# Editing a Minibinder Against a Bacterial Nucleotidyltransferase Domain

Our target is a nucleotidyltransferase domain-containing protein from a Gammaproteobacteria bacterium, possibly just one domain of the full protein.

Here is its sequence: MLGDAAMTKAMLDTMEERTANRETVDAATVRIMDAFVERLGKADLPEVQRVLLYGSRARGNWHEESDVDIAVVFRGEAPRAFPFGLLRRLSRIAHEAMWATGCAIYPSAKPVFEAQIKEPSTAGNAAFFESLATEGIEWTPRNG

And here is our starting minibinder, 63 residues long: MRRRRRRRRRRRRRIEELIEEIRRLASERFNEEAQEVMEELAQAPNPRAASKELEWILAYLEA

The site includes an exposed nonpolar patch formed by the target's F82, F84 and L87, with R88 alongside. Strands contribute D69, S108, K110 and V112, while nearby loops and helices add D67, Y106, Q116, N125, F128 and F129.

Every structure and every gain or loss in binding here is a computational prediction, unchecked by experiment. Edits are always to the binder, and each design is compared with the best so far, which we call the parent.

## 1. E33→T + I57→F

With E33→T + I57→F, the predicted effect is negative. In the parent, E33 on helix 2 rests against the target's F84 and G85, and I57 on helix 3 nestles among F82, F84 and L87. The variant has no reliable pose to inspect. A rigid ring may crowd that patch, or threonine, a poor helix former, may unsettle helix 2.

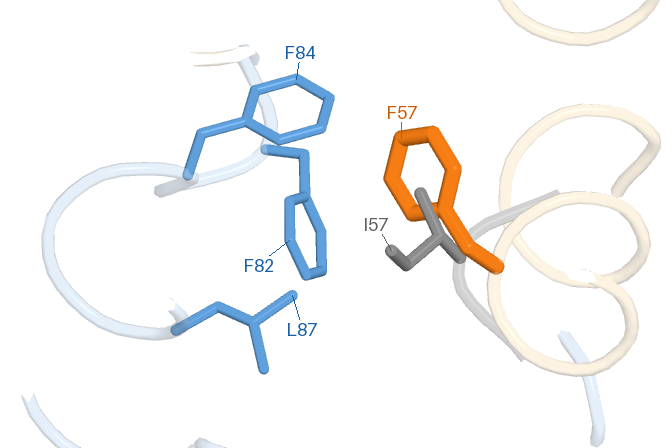
I57→F beside the target's F82, F84 and L87, with the old side chain in gray, the new one in orange and target residues in blue. Here and below, any dashes link polar atoms that lie close in one sampled model; a bond that most other predictions lack is treated as absent in the text.

## 2. A34→G + E40→L

A34→G + E40→L comes out far behind in the prediction. Both sit on helix 2, where A34 touches the target's F84 and E40 forms salt bridges with R88 and R92. Glycine gives up a methyl group and loosens helices, while leucine cannot pair with arginine. Either could explain why the model finds no convincing placement.

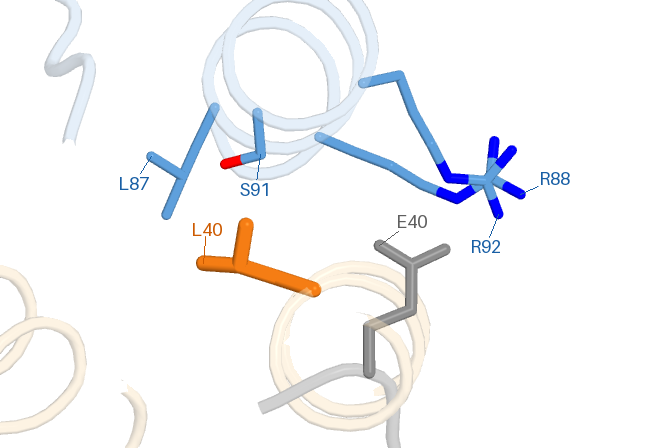
E40→L near the target's L87, R88, S91 and R92, with the variant laid onto the parent's pose.

## 3. E36→F + E53→F

The pair E36→F + E53→F underperforms badly in silico, and its pose is uncertain. E36 had a salt bridge to the target's R88, while E53, on helix 3, had one to K110 and a hydrogen bond to S108. Phenylalanine can make neither kind of bond and is bulkier. We cannot separate lost charge from added size here.

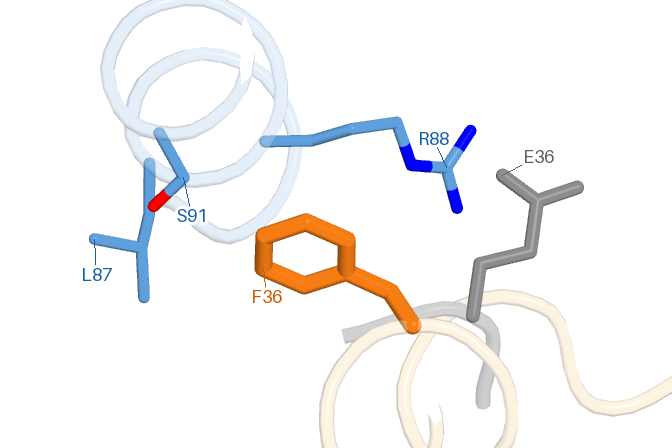
E36→F beside the target's L87, R88 and S91.

## 4. E36→A + N46→H

With E36→A + N46→H, the modelled interface improves. Alanine keeps touching the target's R88 without the salt bridge, so that bridge appears dispensable. In the loop before helix 3, histidine only grazes the target's Y106, where asparagine lay against it. Elsewhere, the binder's A59 meets N125 and its Y60 hydrogen-bonds to Q116. The gain may come from helix 3 settling differently. Both edits go into the new parent.

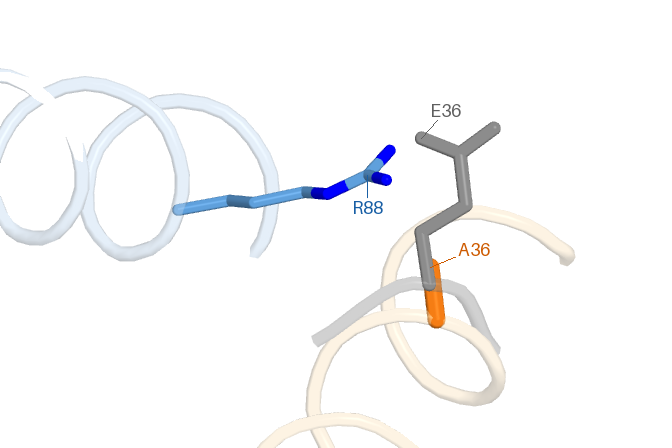
E36→A next to the target's R88.

## 5. I22→M + E40→D

I22→M + E40→D is expected to hurt a great deal, and no dependable pose emerges. I22, on helix 1, leans on the target's F84, and methionine trades its branched shape for a flexible chain. Aspartate keeps the charge of E40 but may be too short to reach R88. Chemically mild edits can still upset a fit.

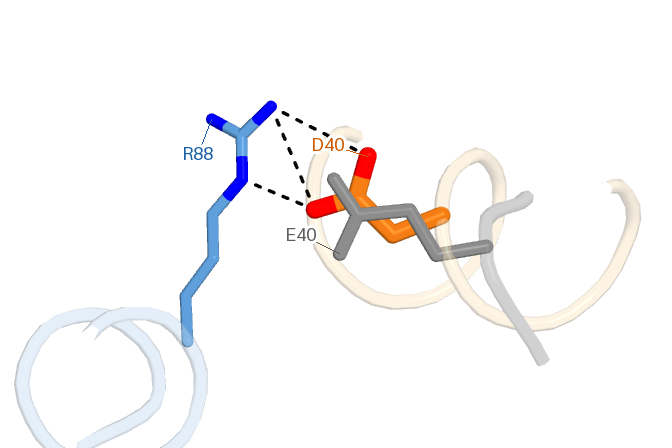
E40→D next to the target's R88.

## 6. I22→K + K52→D

For I22→K + K52→D, the predicted effect is strongly negative. The first edit puts a charge where isoleucine covered the target's F84. The second, on helix 3, replaces a lysine paired with the target's D67 and D69 with an acid that should repel them. Both are plausible causes, though the variant's pose is too uncertain to confirm either.

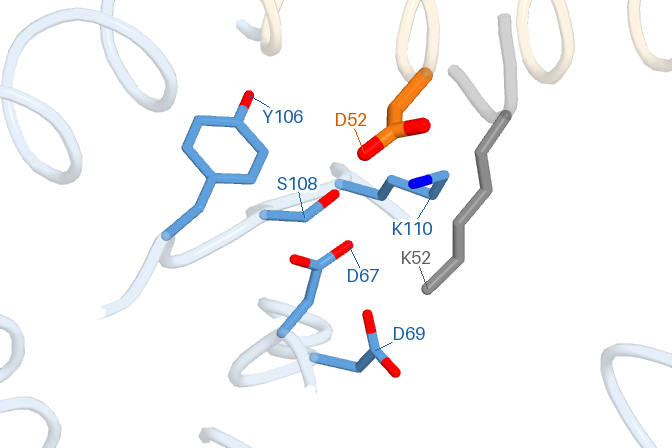
K52→D among the target's D67, D69, Y106, S108 and K110.

## 7. E33→D + Y60→P

E33→D + Y60→P comes out about level in the prediction. D33 keeps its contacts with the target's F84 and G85 and adds a salt bridge to R88, while the binder's E40 lets go of that arginine. Near the end of helix 3, proline still touches the target's F82 but loses tyrosine's hydrogen bond to Q116. Gains and losses may cancel, and we keep the parent.

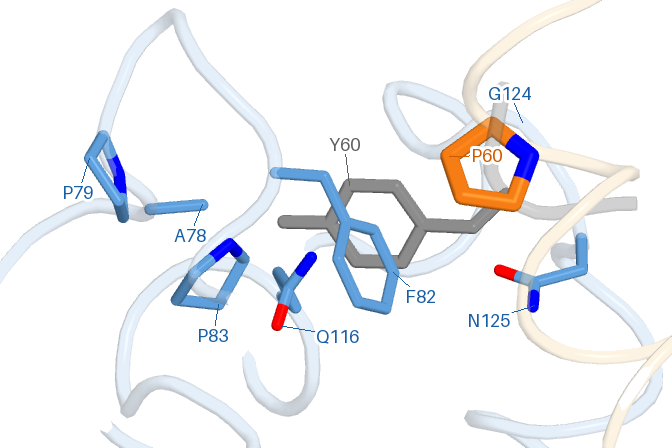
Y60→P with the target's F82, P83, Q116 and N125 among the surrounding residues.

## 8. E33→D + Y60→Q

E33→D + Y60→Q outperforms the parent in silico. D33 again pairs with the target's R88, and the binder's V37 again shifts from F84 to L87. Glutamine stays against F82 and hydrogen-bonds to N125 in place of Q116.

Only position 60 differs from design 7, so glutamine is favored over proline here, probably because it offers a hydrogen bond and suits a helix. We carry both edits forward.

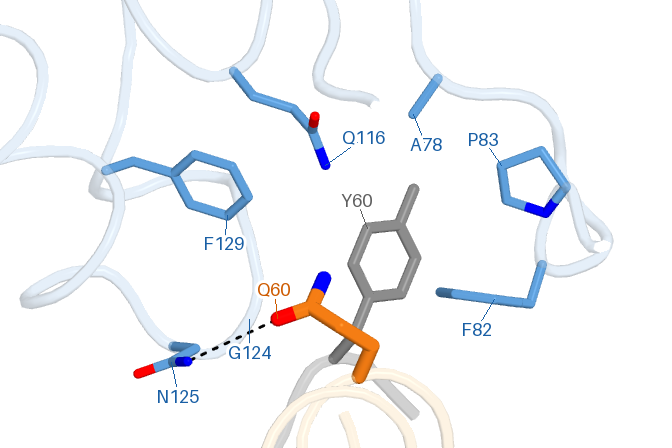
Y60→Q with the target's F82, Q116, N125 and F129 among its neighbors.

## 9. E53→M + W56→F

Next, E53→M + W56→F comes out ahead in the prediction. Methionine gives up glutamate's bonds to the target's S108 and K110, and instead lies against L87 and K110, whose long side chain is largely nonpolar. F56 keeps tryptophan's contacts with F82, K110 and F128 and adds V112.

Further along, the binder's A59 meets N125, and its Q60 reaches Q116 and F129. A smaller ring and a pliable nonpolar neighbor may together seat helix 3 more snugly. This becomes the parent.

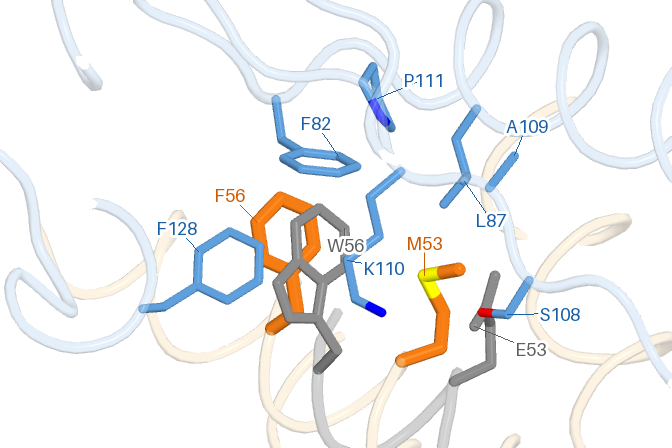
W56→F and E53→M beside the target's F82, L87, K110 and F128.

## 10. R12→K + F30→M

R12→K + F30→M leaves the modelled interface essentially unchanged. Neither position 12 on helix 1 nor position 30 in the following loop holds steady contact with the target, before or after. The binder's V37 regains the target's F84 without evident benefit, and the parent stays.

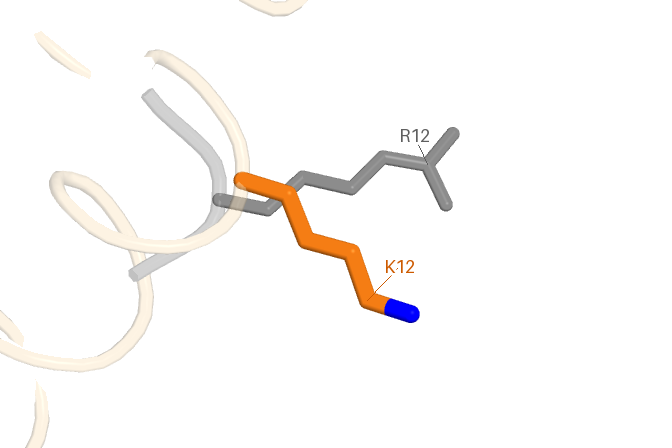
R12→K, with no target residue close enough to be drawn.

## 11. P47→T + L54→A

Under P47→T + L54→A, the modelled interface deteriorates. Neither of these helix 3 positions touches the target steadily in either design, yet the pose shifts. Although new contacts form elsewhere, the binder's F56 loses V112 and F128, and its I57 loses F82. The effect seems indirect: perhaps proline sets the start of the helix, or leucine supports the binder's core.

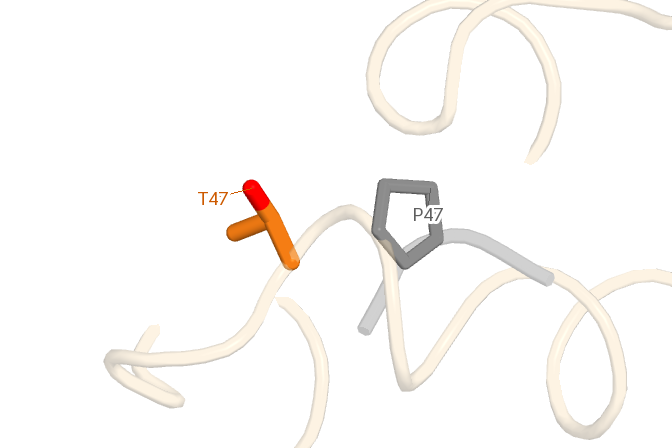
P47→T, with the parent binder laid onto the new pose and no target residue near enough to draw.

## 12. A34→G + I57→M

A34→G + I57→M underperforms by a wide margin in silico. Glycine scarcely reaches the target's F84, and methionine keeps F84 and L87 but loses F82. Other binder residues move onto F84, while helix 3 loses its contacts with V112, N125 and Q116. Both designs containing G34 fare very poorly, which casts suspicion on glycine, though it never appears alone.

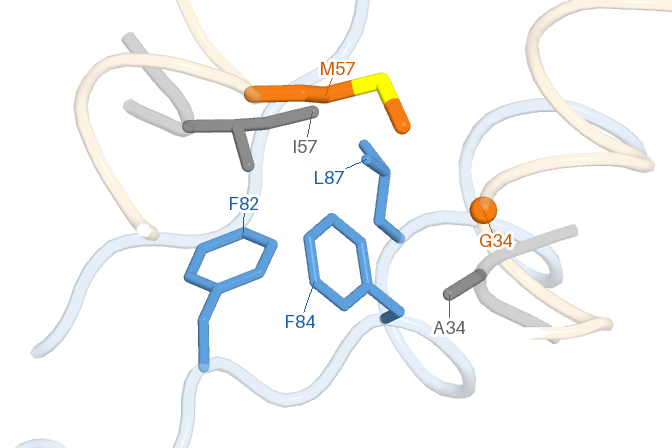
I57→M and A34→G against the target's F82, F84 and L87.

## 13. E21→A + R48→E

E21→A + R48→E is expected to make little difference. These positions, on helices 1 and 3, have no lasting target contact with either set of side chains. That is presumably why even a charge reversal is tolerated. Neither edit is kept.

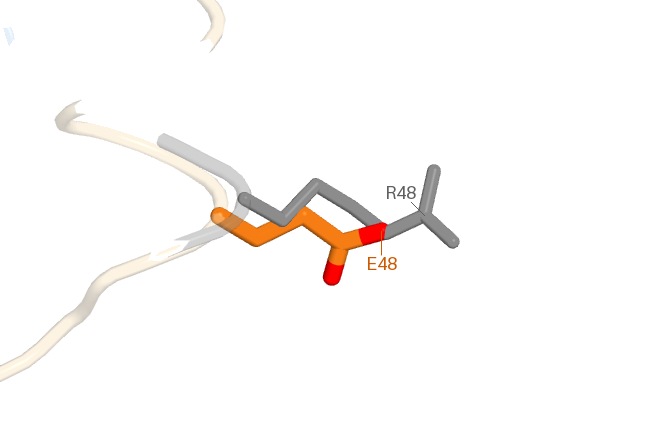
R48→E, with no target residue within drawing range.

## 14. R29→L + A36→E

R29→L + A36→E falls behind the parent in the prediction. In the loop, position 29 trades the target's A81 for F84, and E36 restores the original salt bridge to R88. The contacts look attractive and do not explain the loss. As in design 4, the version with alanine at 36 does better, but each comparison involves a second edit.

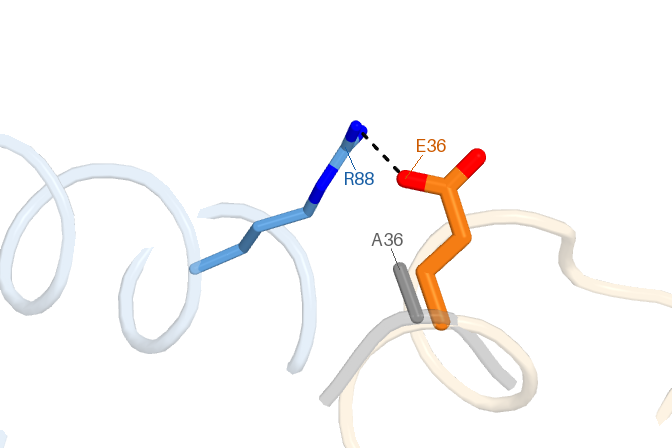
A36→E next to the target's R88.

## 15. M53→W + A59→R

The predicted effect of M53→W + A59→R is sharply negative, with no trustworthy pose. Both edits enlarge side chains on helix 3, where M53 fits against the target's L87 and K110, and A59 against N125. Crowding is a reasonable guess. Both aromatics tried at 53 appear in very poor designs, so that space may suit a slimmer chain.

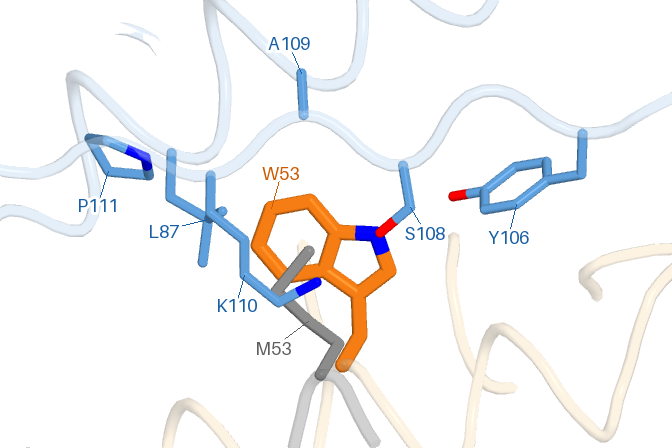
M53→W near the target's L87, Y106, S108 and K110.

## 16. A26→L + V37→Y

A26→L + V37→Y is expected to hurt. On helix 1, leucine now presses on the target's F84, which alanine only brushed. On helix 2, tyrosine adds F84 to valine's contacts with L87 and R88. So there is more contact, and it does not account for the result. The larger side chains may strain an already occupied patch.

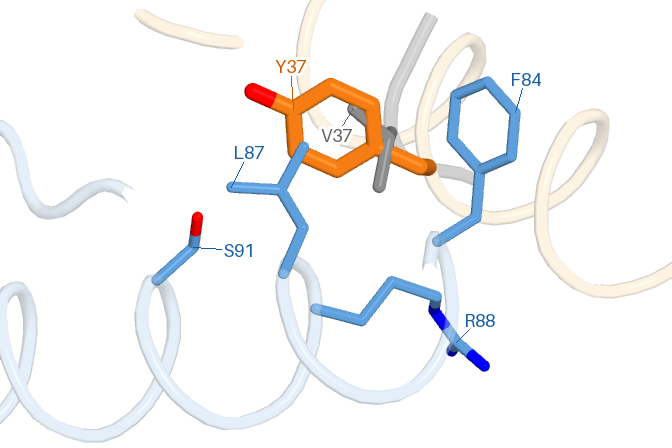
V37→Y beside the target's F84, L87, R88 and S91.

## 17. P47→T + L61→V

P47→T + L61→V performs much like the parent in silico and is not kept. Position 47 still has no steady target contact. At the end of helix 3, leucine skimmed the target's F82, and valine skims F82 and F84. Since T47 is tolerated here, L54→A becomes the likelier cause of the loss in design 11.

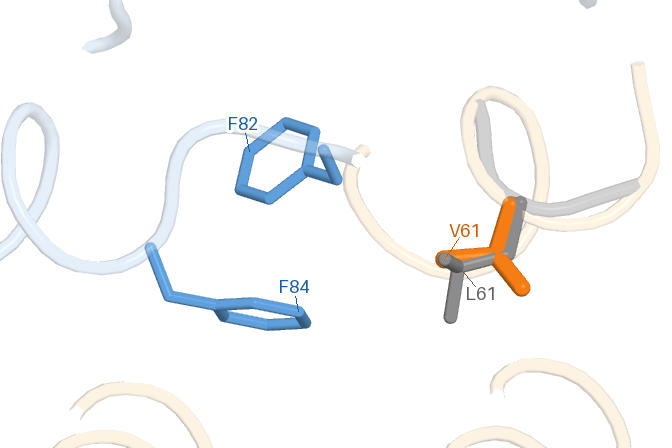
L61→V near the target's F82 and F84.

## What this target wants

The best design overall is design 9, which carries E33→D + E36→A + N46→H + E53→M + W56→F + Y60→Q. It comes out far ahead of the start in the prediction, with a confidently modelled interface.

Here is its sequence: MRRRRRRRRRRRRRIEELIEEIRRLASERFNEDAQAVMEELAQAPHPRAASKMLEFILAQLEA

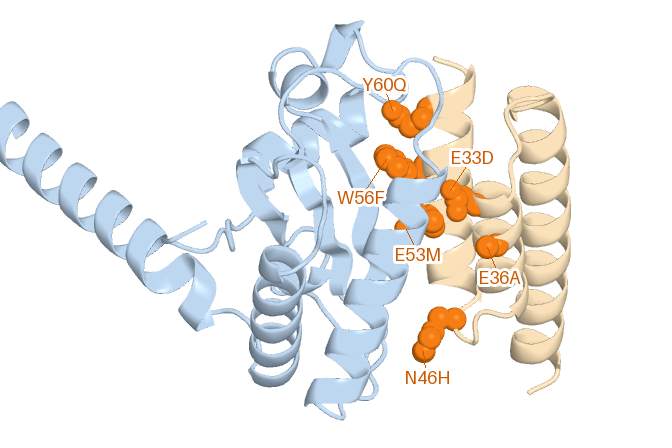
The final complex, with the target in pale blue, the binder in pale orange and side chains that differ from the start as orange spheres.

Because the edits come in pairs, most single-position lessons are inferences. The predictions favor closely fitted nonpolar side chains over the target's F82, F84 and L87, supplied by the binder's I22, A34, V37 and I57. Helix 3 extends that surface with a flexible methionine at 53 against L87 and K110, and a phenylalanine at 56 reaching F82, V112 and F128.

Around this center, the predictions favor an aspartate at 33 for the target's R88, a lysine at 52 for D67 and D69, and a glutamine at 60 for Q116. Small alanines suit 36 and 59, H46 and A49 cover the target's Y106, and E40 and L54 are best left in place.

They argue against glycine at 34, an acid at 52, aromatics at 53, replacing the isoleucines at 22 and 57, and extra bulk around the target's F84. Fit appears to matter more here than simply adding contacts or salt bridges.